The surface this nanobody covers on its target, an MmcQ/YjbR family DNA-binding protein from Eubacteriales, is mostly helical. It brings together a stretch near the N-terminus, a short segment from the middle of the chain and an acidic helix near the C-terminus, with aromatic and aliphatic side chains lying among the charged ones.

Target sequence: MSYKDDIHKFIKENYNIEADYPWEKTPDYSVFRHNHNKKWFALVMNIEKKRLNIDVEENIDIINLKCPPELIGSLRSKKGILPAYHMNKEHWITVLLDGTYPLENIYDLIEISYDLTK

Starting nanobody sequence: ELQLVESGGGLVQAGGSLTVSCAASGFTIEYFIMGWSRQAPGKERELVAYITSDGDTNYEDTVKGRFTISRDNAKNTLYLQMNSLKPEDTAMYYCARKFGVLGVTWYWGQGTQVTVSG

A model of the two together, with the target as the first chain:
């Protein structure tokens, strides 16, 4: 189970933003950016769980989101939220899209990231 | 900007019915847990009903069977149908959206007054 399609739909419906696919070698990895300043506010990737220090031979969908630095420590204490994969860990978090963290709260985090990057 | 605007309050006789409405703007209600709270004079604000993103509903015991929460996603509008009204239902009724990234908080509208006489 994955929230990937829910995320794409939410961003389209709320912000009228379509995903970019900037990487040829990972063509399914998506970036969502503001139309006016091109800043990234969300990245959706499918990665091996081992890269998140989860010792299971499976892939998982994740989303990277920008957060206020003062919230990051508290957010990392939540199940399904991890230190940012491939992004600045002082400003970004990784959220699992497997149902561990509730979908409506993921939408709240997307709104926060969107507003921070305006 | 996020806005919740309630309407439809008024004076009603005991045993009567009333529907209050909440027009939401700046976000799509379908994606979030939405609710109604009320505050009677000299009382604490209390949540009386909520509806989840999946459409599941929950009611405070004192209103079960009398109140119905619903939404029209196409109009981005939340409703509370109140039947068999009692004088103790007299209160300011507030539309609410749940924020749950670190814990539970609610964003509230300005409210609409419901007064039940007799």
């Amino acid at each position: 189970m994955s929230y990937k399609d829910d995320i794409h739909k939410f961003i389209k419906e709320n912000y009228n933003i379509e995903a970019d696919y900037p990487w040829e070698k990972t063509p399914d990895y998506s970036v969502f950016r503001h139309n006016h300043n091109k800043k990234w506010f969300a990245l959706v990737m499918n990665i091996e769980k081992k890269r998140l220090n989860i010792d299971v031979e499976e892939n998982i969908d994740i989303i990277n989101l920008k957060c206020p630095p003062e919230l990051i420590g508290s957010l990392r204490s939540k199940k399904g939220i991890l230190p940012a994969y491939h992004m600045n860990k002082e400003h970004w978090i990784t959220v699992l899209l497997d149902g561990t963290y509730p979908l409506e709260n993921i939408y709240d985090l997307i709104e926060i990231s969107y507003d921070l990057t305006k | 900007e996020l806005q919740l605007v309630e309407s439809g309050g008024g004076l009603v006789q005991a045993g009567g019915s009333l529907t209050v409405s909440c027009a939401a703007s700046g976000f799509t209600i379908e994606y979030f847990i939405m609710g109604w709270s009320r505050q009677a004079p000299g009382k604490e604000r209390e949540l009386v009903a909520y509806i989840t993103s999946d459409g599941d509903t929950n009611y405070e015991d004192t209103v079960k069977g009398r109140f119905t929460i619903s939404r029209d996603n196409a109009k981005n509008t939340l409703y509370l149908q109140m039947n068999s009204l009692k004088p103790e239902d007299t209160a300011m009724y507030y539309c609410a959206r749940k924020f749950g990234v670190l814990g539970v908080t609610w964003y509230w509208g300005q409210g609409t007054q419901v007064t039940v006489s007799g």

All structures and outcomes described here come from computational prediction, and none has been measured. Residues are numbered sequentially along each chain, without an antibody numbering scheme.

In the starting design, the binder's CDR1 lays Tyr31 and Phe32 against target Phe10 and Tyr107. Binder Thr28 and Tyr31 hydrogen-bond to target Asn14 and Glu13 respectively, and binder Glu30 sits near the like charge of Glu13. In CDR3, Arg97 forms salt bridges with target Asp108 and Glu111, while residues 99 to 102 run from the acidic helix to the patch around target Leu75. Each round tests one substitution against the reference, meaning the best design so far, which at first is this starting sequence.

Round 1 makes T28R in CDR1, and the modelled interaction gets stronger. Threonine hydrogen-bonds to target Asn14, whereas arginine bonds to that residue through a backbone contact and also packs against it. The added packing from a long side chain with a polar tip may explain the gain. Arg28 is carried forward in the new reference.

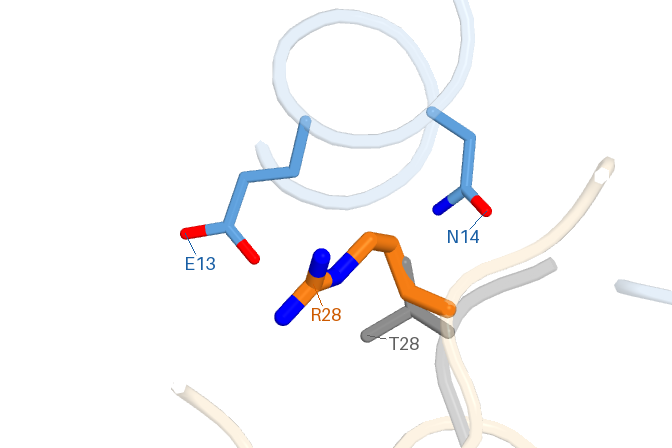
T28R beside target Glu13 and Asn14, with the old side chain in gray, the new one in orange and target residues in blue. Here and below, any dashes link polar atoms that lie close in one sampled model; the text counts only contacts that most of the models share.

Round 2 tries F99L in CDR3, which makes the modelled interaction much weaker. The binder's phenylalanine rests against target Asp108, and with leucine the complex can no longer be predicted with confidence. Leucine is also hydrophobic, so the size or flat shape of the ring probably matters. Phe99 stays.

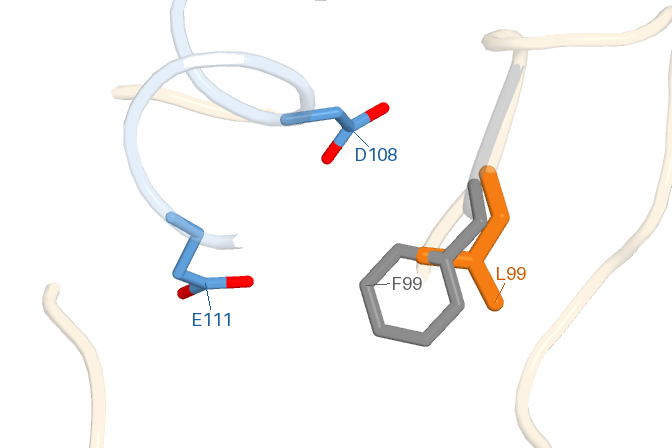
F99L shown with target Asp108 and Glu111.

With Y31L in round 3, the modelled interaction weakens sharply. This CDR1 tyrosine lies against target Phe10, Glu13 and Tyr107 and hydrogen-bonds to the glutamate. The leucine variant has no reliable placement on the target and is dropped. A shorter, branched side chain may be unable to cover the two target rings as an aromatic one does.

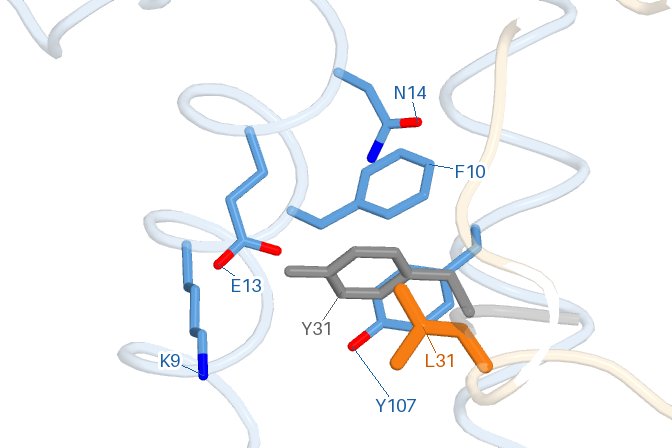
Y31L among target Lys9, Phe10, Glu13, Asn14 and Tyr107.

Round 4 introduces L102D in CDR3, and the modelled interaction becomes far weaker. Leucine packs against target Ser74 and Leu75 and makes a backbone hydrogen bond with target Lys78. Aspartate holds no consistent contact, probably because a short, charged group prefers water to this partly nonpolar patch. Binder Phe32 picks up a contact with target Asp108, but that does not compensate, and the reference keeps Leu102.

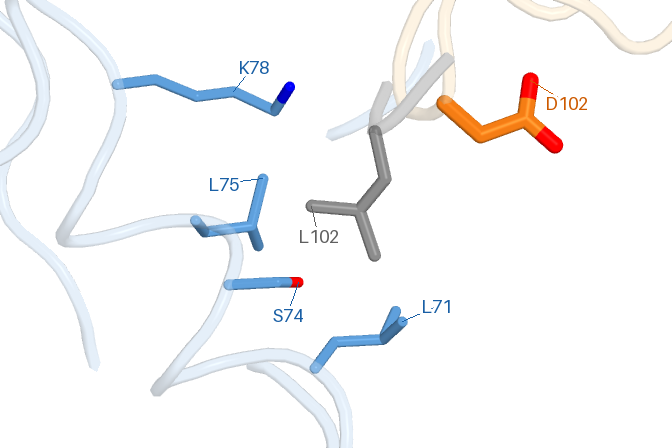
L102D next to target Leu71, Ser74, Leu75 and Lys78.

V101K, in round 5, greatly weakens the modelled interaction. The CDR3 valine sits among target Leu75, Asp108 and Leu109, with a backbone hydrogen bond to target Tyr101. With lysine, the predicted arrangement is too uncertain to read. Although an aspartate is nearby, the two leucines probably make this a place for a compact hydrophobic group, and valine is retained.

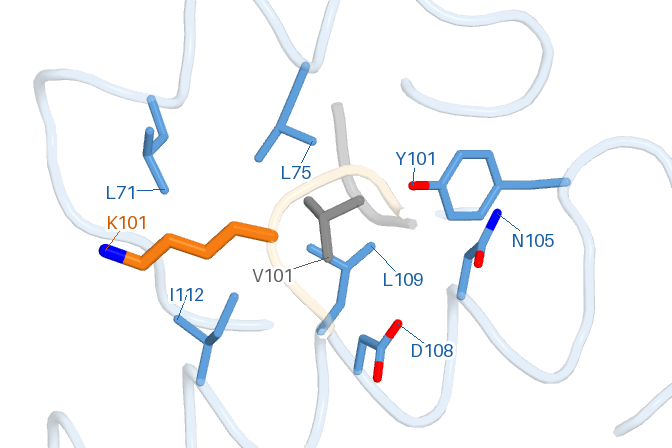
V101K laid onto the earlier design's pose, with target Leu71, Leu75, Tyr101, Asn105, Asp108, Leu109 and Ile112.

Round 6 makes I33T in CDR1, and the modelled interaction gets much stronger. Isoleucine has no lasting contact with the target, while threonine engages target Glu104 through both backbone and side-chain hydrogen bonds. Binder Ser53 loses its own bond to that glutamate. Threonine keeps the branched shape of isoleucine but offers a hydroxyl to the carboxylate, which appears to be well worth the exchange. The reference now carries Arg28 and Thr33.

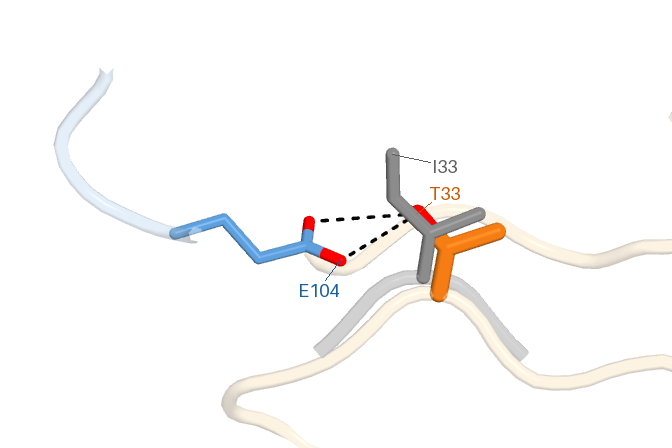
I33T beside target Glu104.

In round 7, R28A gives a weaker modelled interaction. Alanine preserves the backbone hydrogen bond with target Asn14 but lacks arginine's packing against it. This supports the idea that the arginine side chain contributes something of its own, and it remains in place.

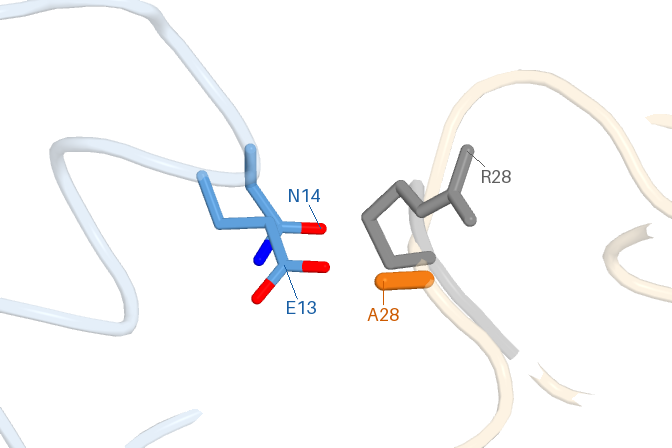
R28A shown with target Glu13 and Asn14.

Round 8 tests T33R, and the modelled interaction weakens. The backbone hydrogen bond with target Glu104 survives, but the side-chain bond goes and no salt bridge replaces it. Arginine has the complementary charge, yet it may be too long to address a carboxylate so close to the binder's backbone. Thr33 is kept.

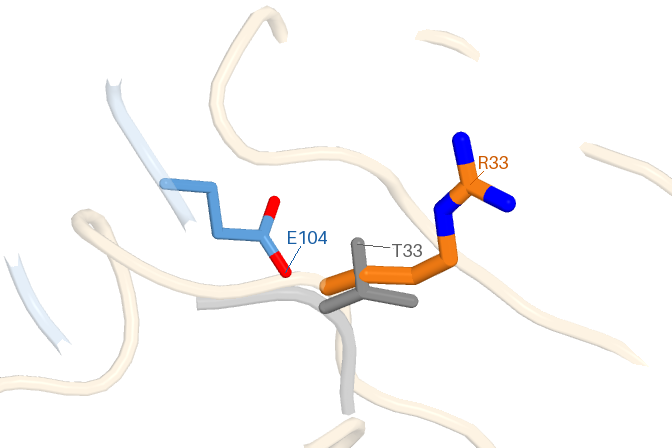
T33R next to target Glu104.

L102I in round 9 leaves the modelled interaction about as strong as before. Isoleucine reproduces leucine's packing against target Ser74 and Leu75, along with the backbone bond to target Lys78. The patch seems indifferent to where the hydrophobic side chain branches. With nothing gained, the reference is unchanged.

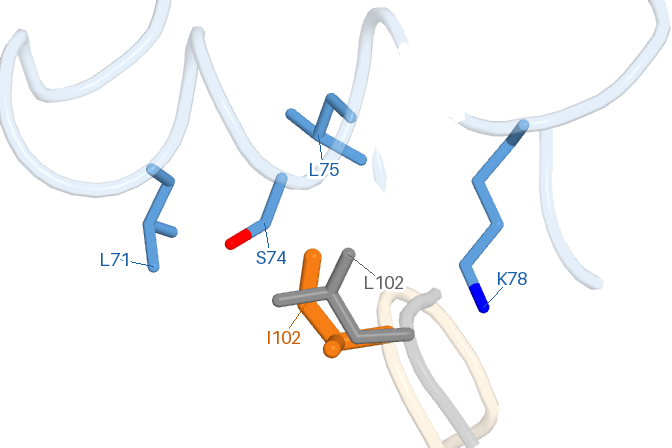
L102I among target Leu71, Ser74, Leu75 and Lys78.

Round 10 moves to CDR2 with S53N, and the strength of the modelled interaction hardly changes. Serine only grazes target Glu104 in this reference, and asparagine does the same. Exchanging small polar residues at the rim of the interface appears to matter little, so Ser53 stays.

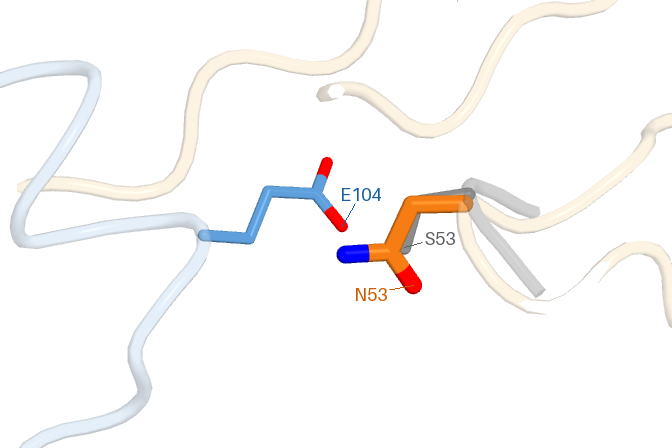
S53N shown with target Glu104.

Round 11 puts G100P into CDR3, making the modelled interaction much weaker. Glycine forms backbone hydrogen bonds with target Asn105 and Asp108, whereas proline merely rests against them. Its neighbours suffer too: binder Phe99 comes off target Asp108, Val101 loses its bond to target Tyr101, and Leu102 leaves target Ser74. New contacts from binder Arg28, Ser53 and Val101, to target Glu13, Glu104 and Asn105 respectively, do not make up for this. Proline has no amide hydrogen and restricts the backbone, so it probably both removes a donor and reshapes the loop. Glycine is retained.

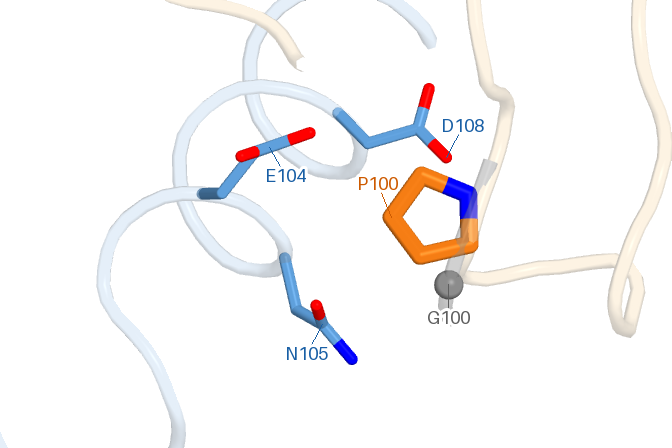
G100P beside target Glu104, Asn105 and Asp108.

With Y31E in round 12, the modelled interaction is far weaker. No dependable complex is predicted once the tyrosine that covers target Phe10, Glu13 and Tyr107 is replaced. Glutamate removes the ring and would bring a negative charge close to Glu13. Since uncharged leucine also fares badly here, losing the ring may be explanation enough. The variant is set aside.

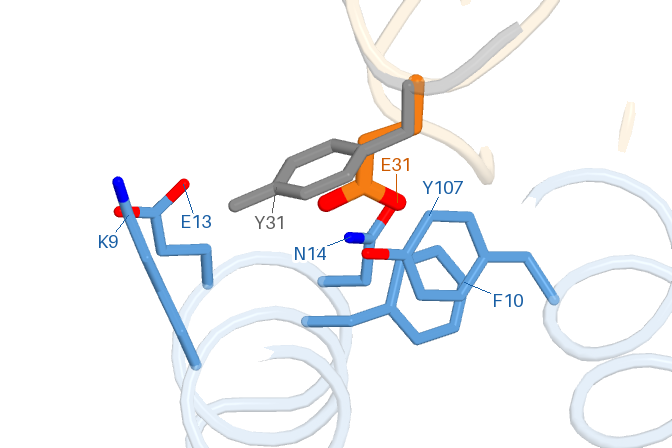
Y31E laid onto the earlier design's pose, with target Lys9, Phe10, Glu13, Asn14 and Tyr107.

Round 13 tries R28L, and the modelled interaction loses a great deal of strength. Arginine packs and bonds at target Asn14, while the leucine variant cannot be placed with any certainty. Lost packing is unlikely to be the whole story, because alanine costs less. A branched hydrophobic group may fit this polar edge poorly, though there are no contacts to confirm it. Arg28 stays.

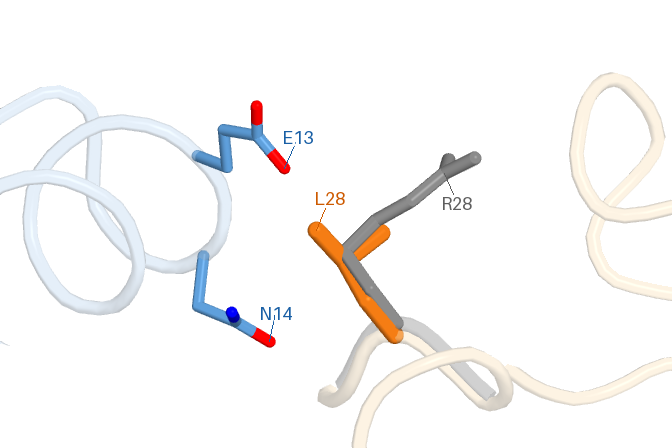
R28L laid onto the earlier design's pose, with target Glu13 and Asn14.

K98Y, the CDR3 substitution of round 14, weakens the modelled interaction. Both lysine and tyrosine make only glancing contact with target Glu104 and Asp108. Further along the loop, however, backbone hydrogen bonds disappear between binder Gly100 and target Asp108 and between binder Leu102 and target Lys78. The effect therefore looks indirect, perhaps a shift in how the loop sits. The reference keeps Lys98.

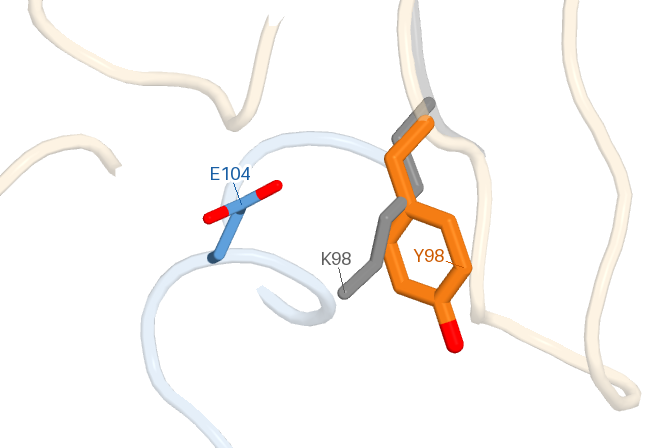
K98Y next to target Glu104.

Round 15 makes Y31F, and the modelled interaction grows stronger. Phenylalanine keeps the packing against target Phe10, Glu13 and Tyr107 while giving up the hydrogen bond to Glu13. Taken with the leucine and glutamate variants, this suggests that the ring is the important feature, although the contacts do not explain why removing the hydroxyl helps. Phe31 joins Arg28 and Thr33 in the reference.

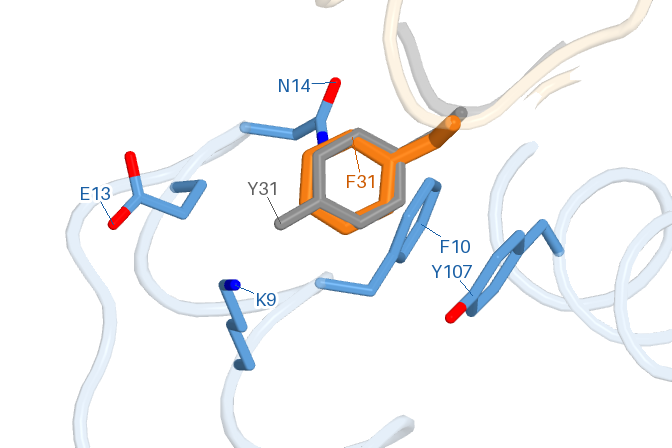
Y31F among target Lys9, Phe10, Glu13, Asn14 and Tyr107.

In round 16, L102F leaves the modelled interaction essentially level. In the current reference leucine contacts target Ser74 and Leu75, whereas the larger ring lies against target Leu71, Leu75 and Lys78. Binder Val101 loses touch with Leu75 and trades its backbone bond with target Tyr101 for one with Lys78. These gains and losses plausibly cancel, and Leu102 is kept.

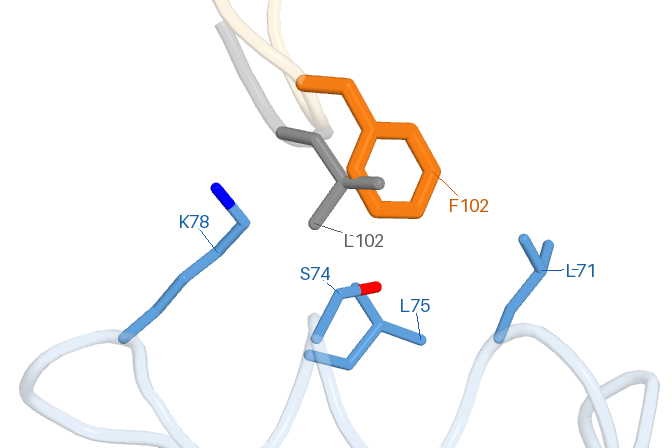
L102F shown with target Leu71, Ser74, Leu75 and Lys78.

Round 17 brings F32M to CDR1, and the modelled interaction gets weaker. Phenylalanine spans target Phe10, Glu104 and Tyr107, but methionine reaches only Phe10. A slim, flexible chain seems unable to bridge the two helical stretches as the broad ring does, so Phe32 remains.

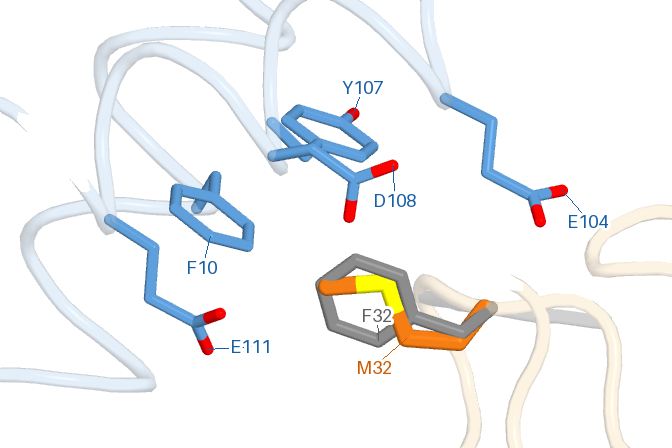
F32M beside target Phe10, Glu104, Tyr107, Asp108 and Glu111.

G100K in round 18 yields a weaker modelled interaction. Lysine keeps the backbone hydrogen bonds with target Asn105 and Asp108 and adds packing against Asn105. Next to it, though, binder Val101 loses its contact with target Leu75 and its bond to target Tyr101. Making room for a side chain probably displaces the valine, while the surviving backbone bonds may explain why lysine costs less than proline. Gly100 stays.

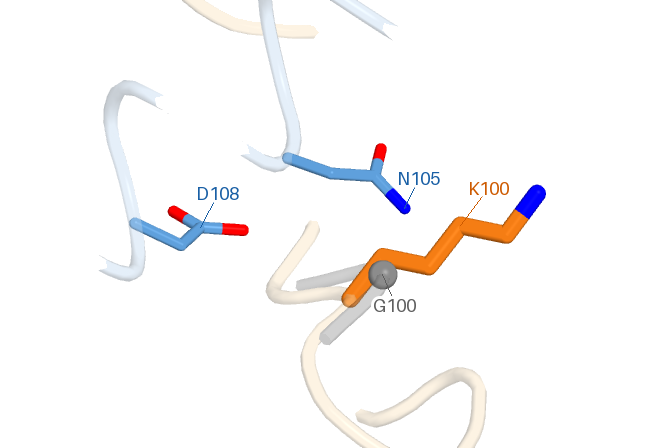
G100K next to target Asn105 and Asp108.

Round 19 reverses a CDR1 charge with E30K, and the modelled interaction is about the same. In this reference the glutamate has no persistent target contact. Lysine packs against target Glu13 and forms a salt bridge with it, but also approaches the positive charge of target Lys9. Attraction and repulsion may offset each other, and the substitution is not adopted.

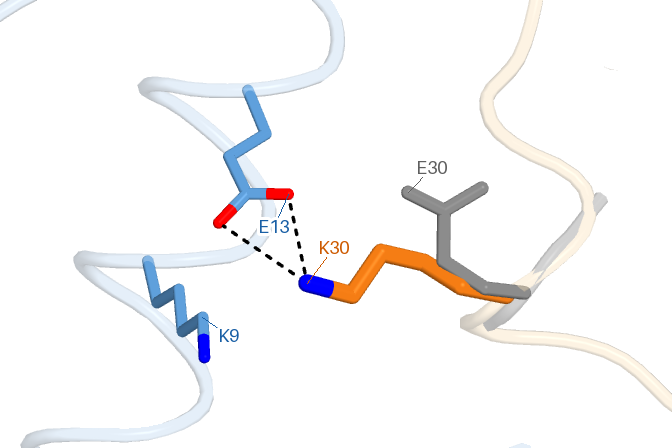
E30K shown with target Lys9 and Glu13.

The best design of the series combines T28R, Y31F and I33T. Its interface is predicted with confidence, and its modelled interaction is much stronger than that of the starting nanobody.

Final sequence: ELQLVESGGGLVQAGGSLTVSCAASGFRIEFFTMGWSRQAPGKERELVAYITSDGDTNYEDTVKGRFTISRDNAKNTLYLQMNSLKPEDTAMYYCARKFGVLGVTWYWGQGTQVTVSG

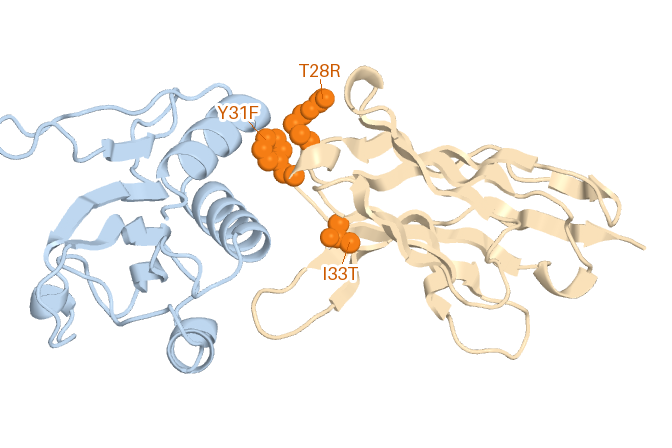
The whole final complex, with the target in pale blue, the binder in pale orange and the side chains that differ from the start as orange spheres.

Against this target, the predictions favor an interface shared between CDR1 and CDR3. In CDR1 they favor aromatic rings at binder positions 31 and 32, over target Phe10 and Tyr107, with phenylalanine the best tested at both. Position 33 does best with threonine, a short hydrogen-bond donor for target Glu104, and position 28 with arginine lying against target Asn14. In CDR3 they favor phenylalanine at 99, glycine at 100 for a close backbone approach to target Asn105 and Asp108, and valine at 101. Position 102 takes a hydrophobic residue against target Leu75, with leucine, isoleucine and phenylalanine serving about equally. Binder Arg97 keeps its salt bridges to target Asp108 and Glu111, although no substitution tests their value.

The predictions argue against non-aromatic replacements at binder positions 31, 32 and 99, leucine or alanine at 28, tyrosine at 98, proline or lysine at 100, and the charged residues tried at 101 and 102. Positions 30 and 53 each tolerate the one change tested. Acidic as this surface is, extra positive charge is no general route to a stronger modelled interaction, which seems to depend more on well-fitted rings, short-range hydrogen bonds and an undisturbed CDR3 backbone.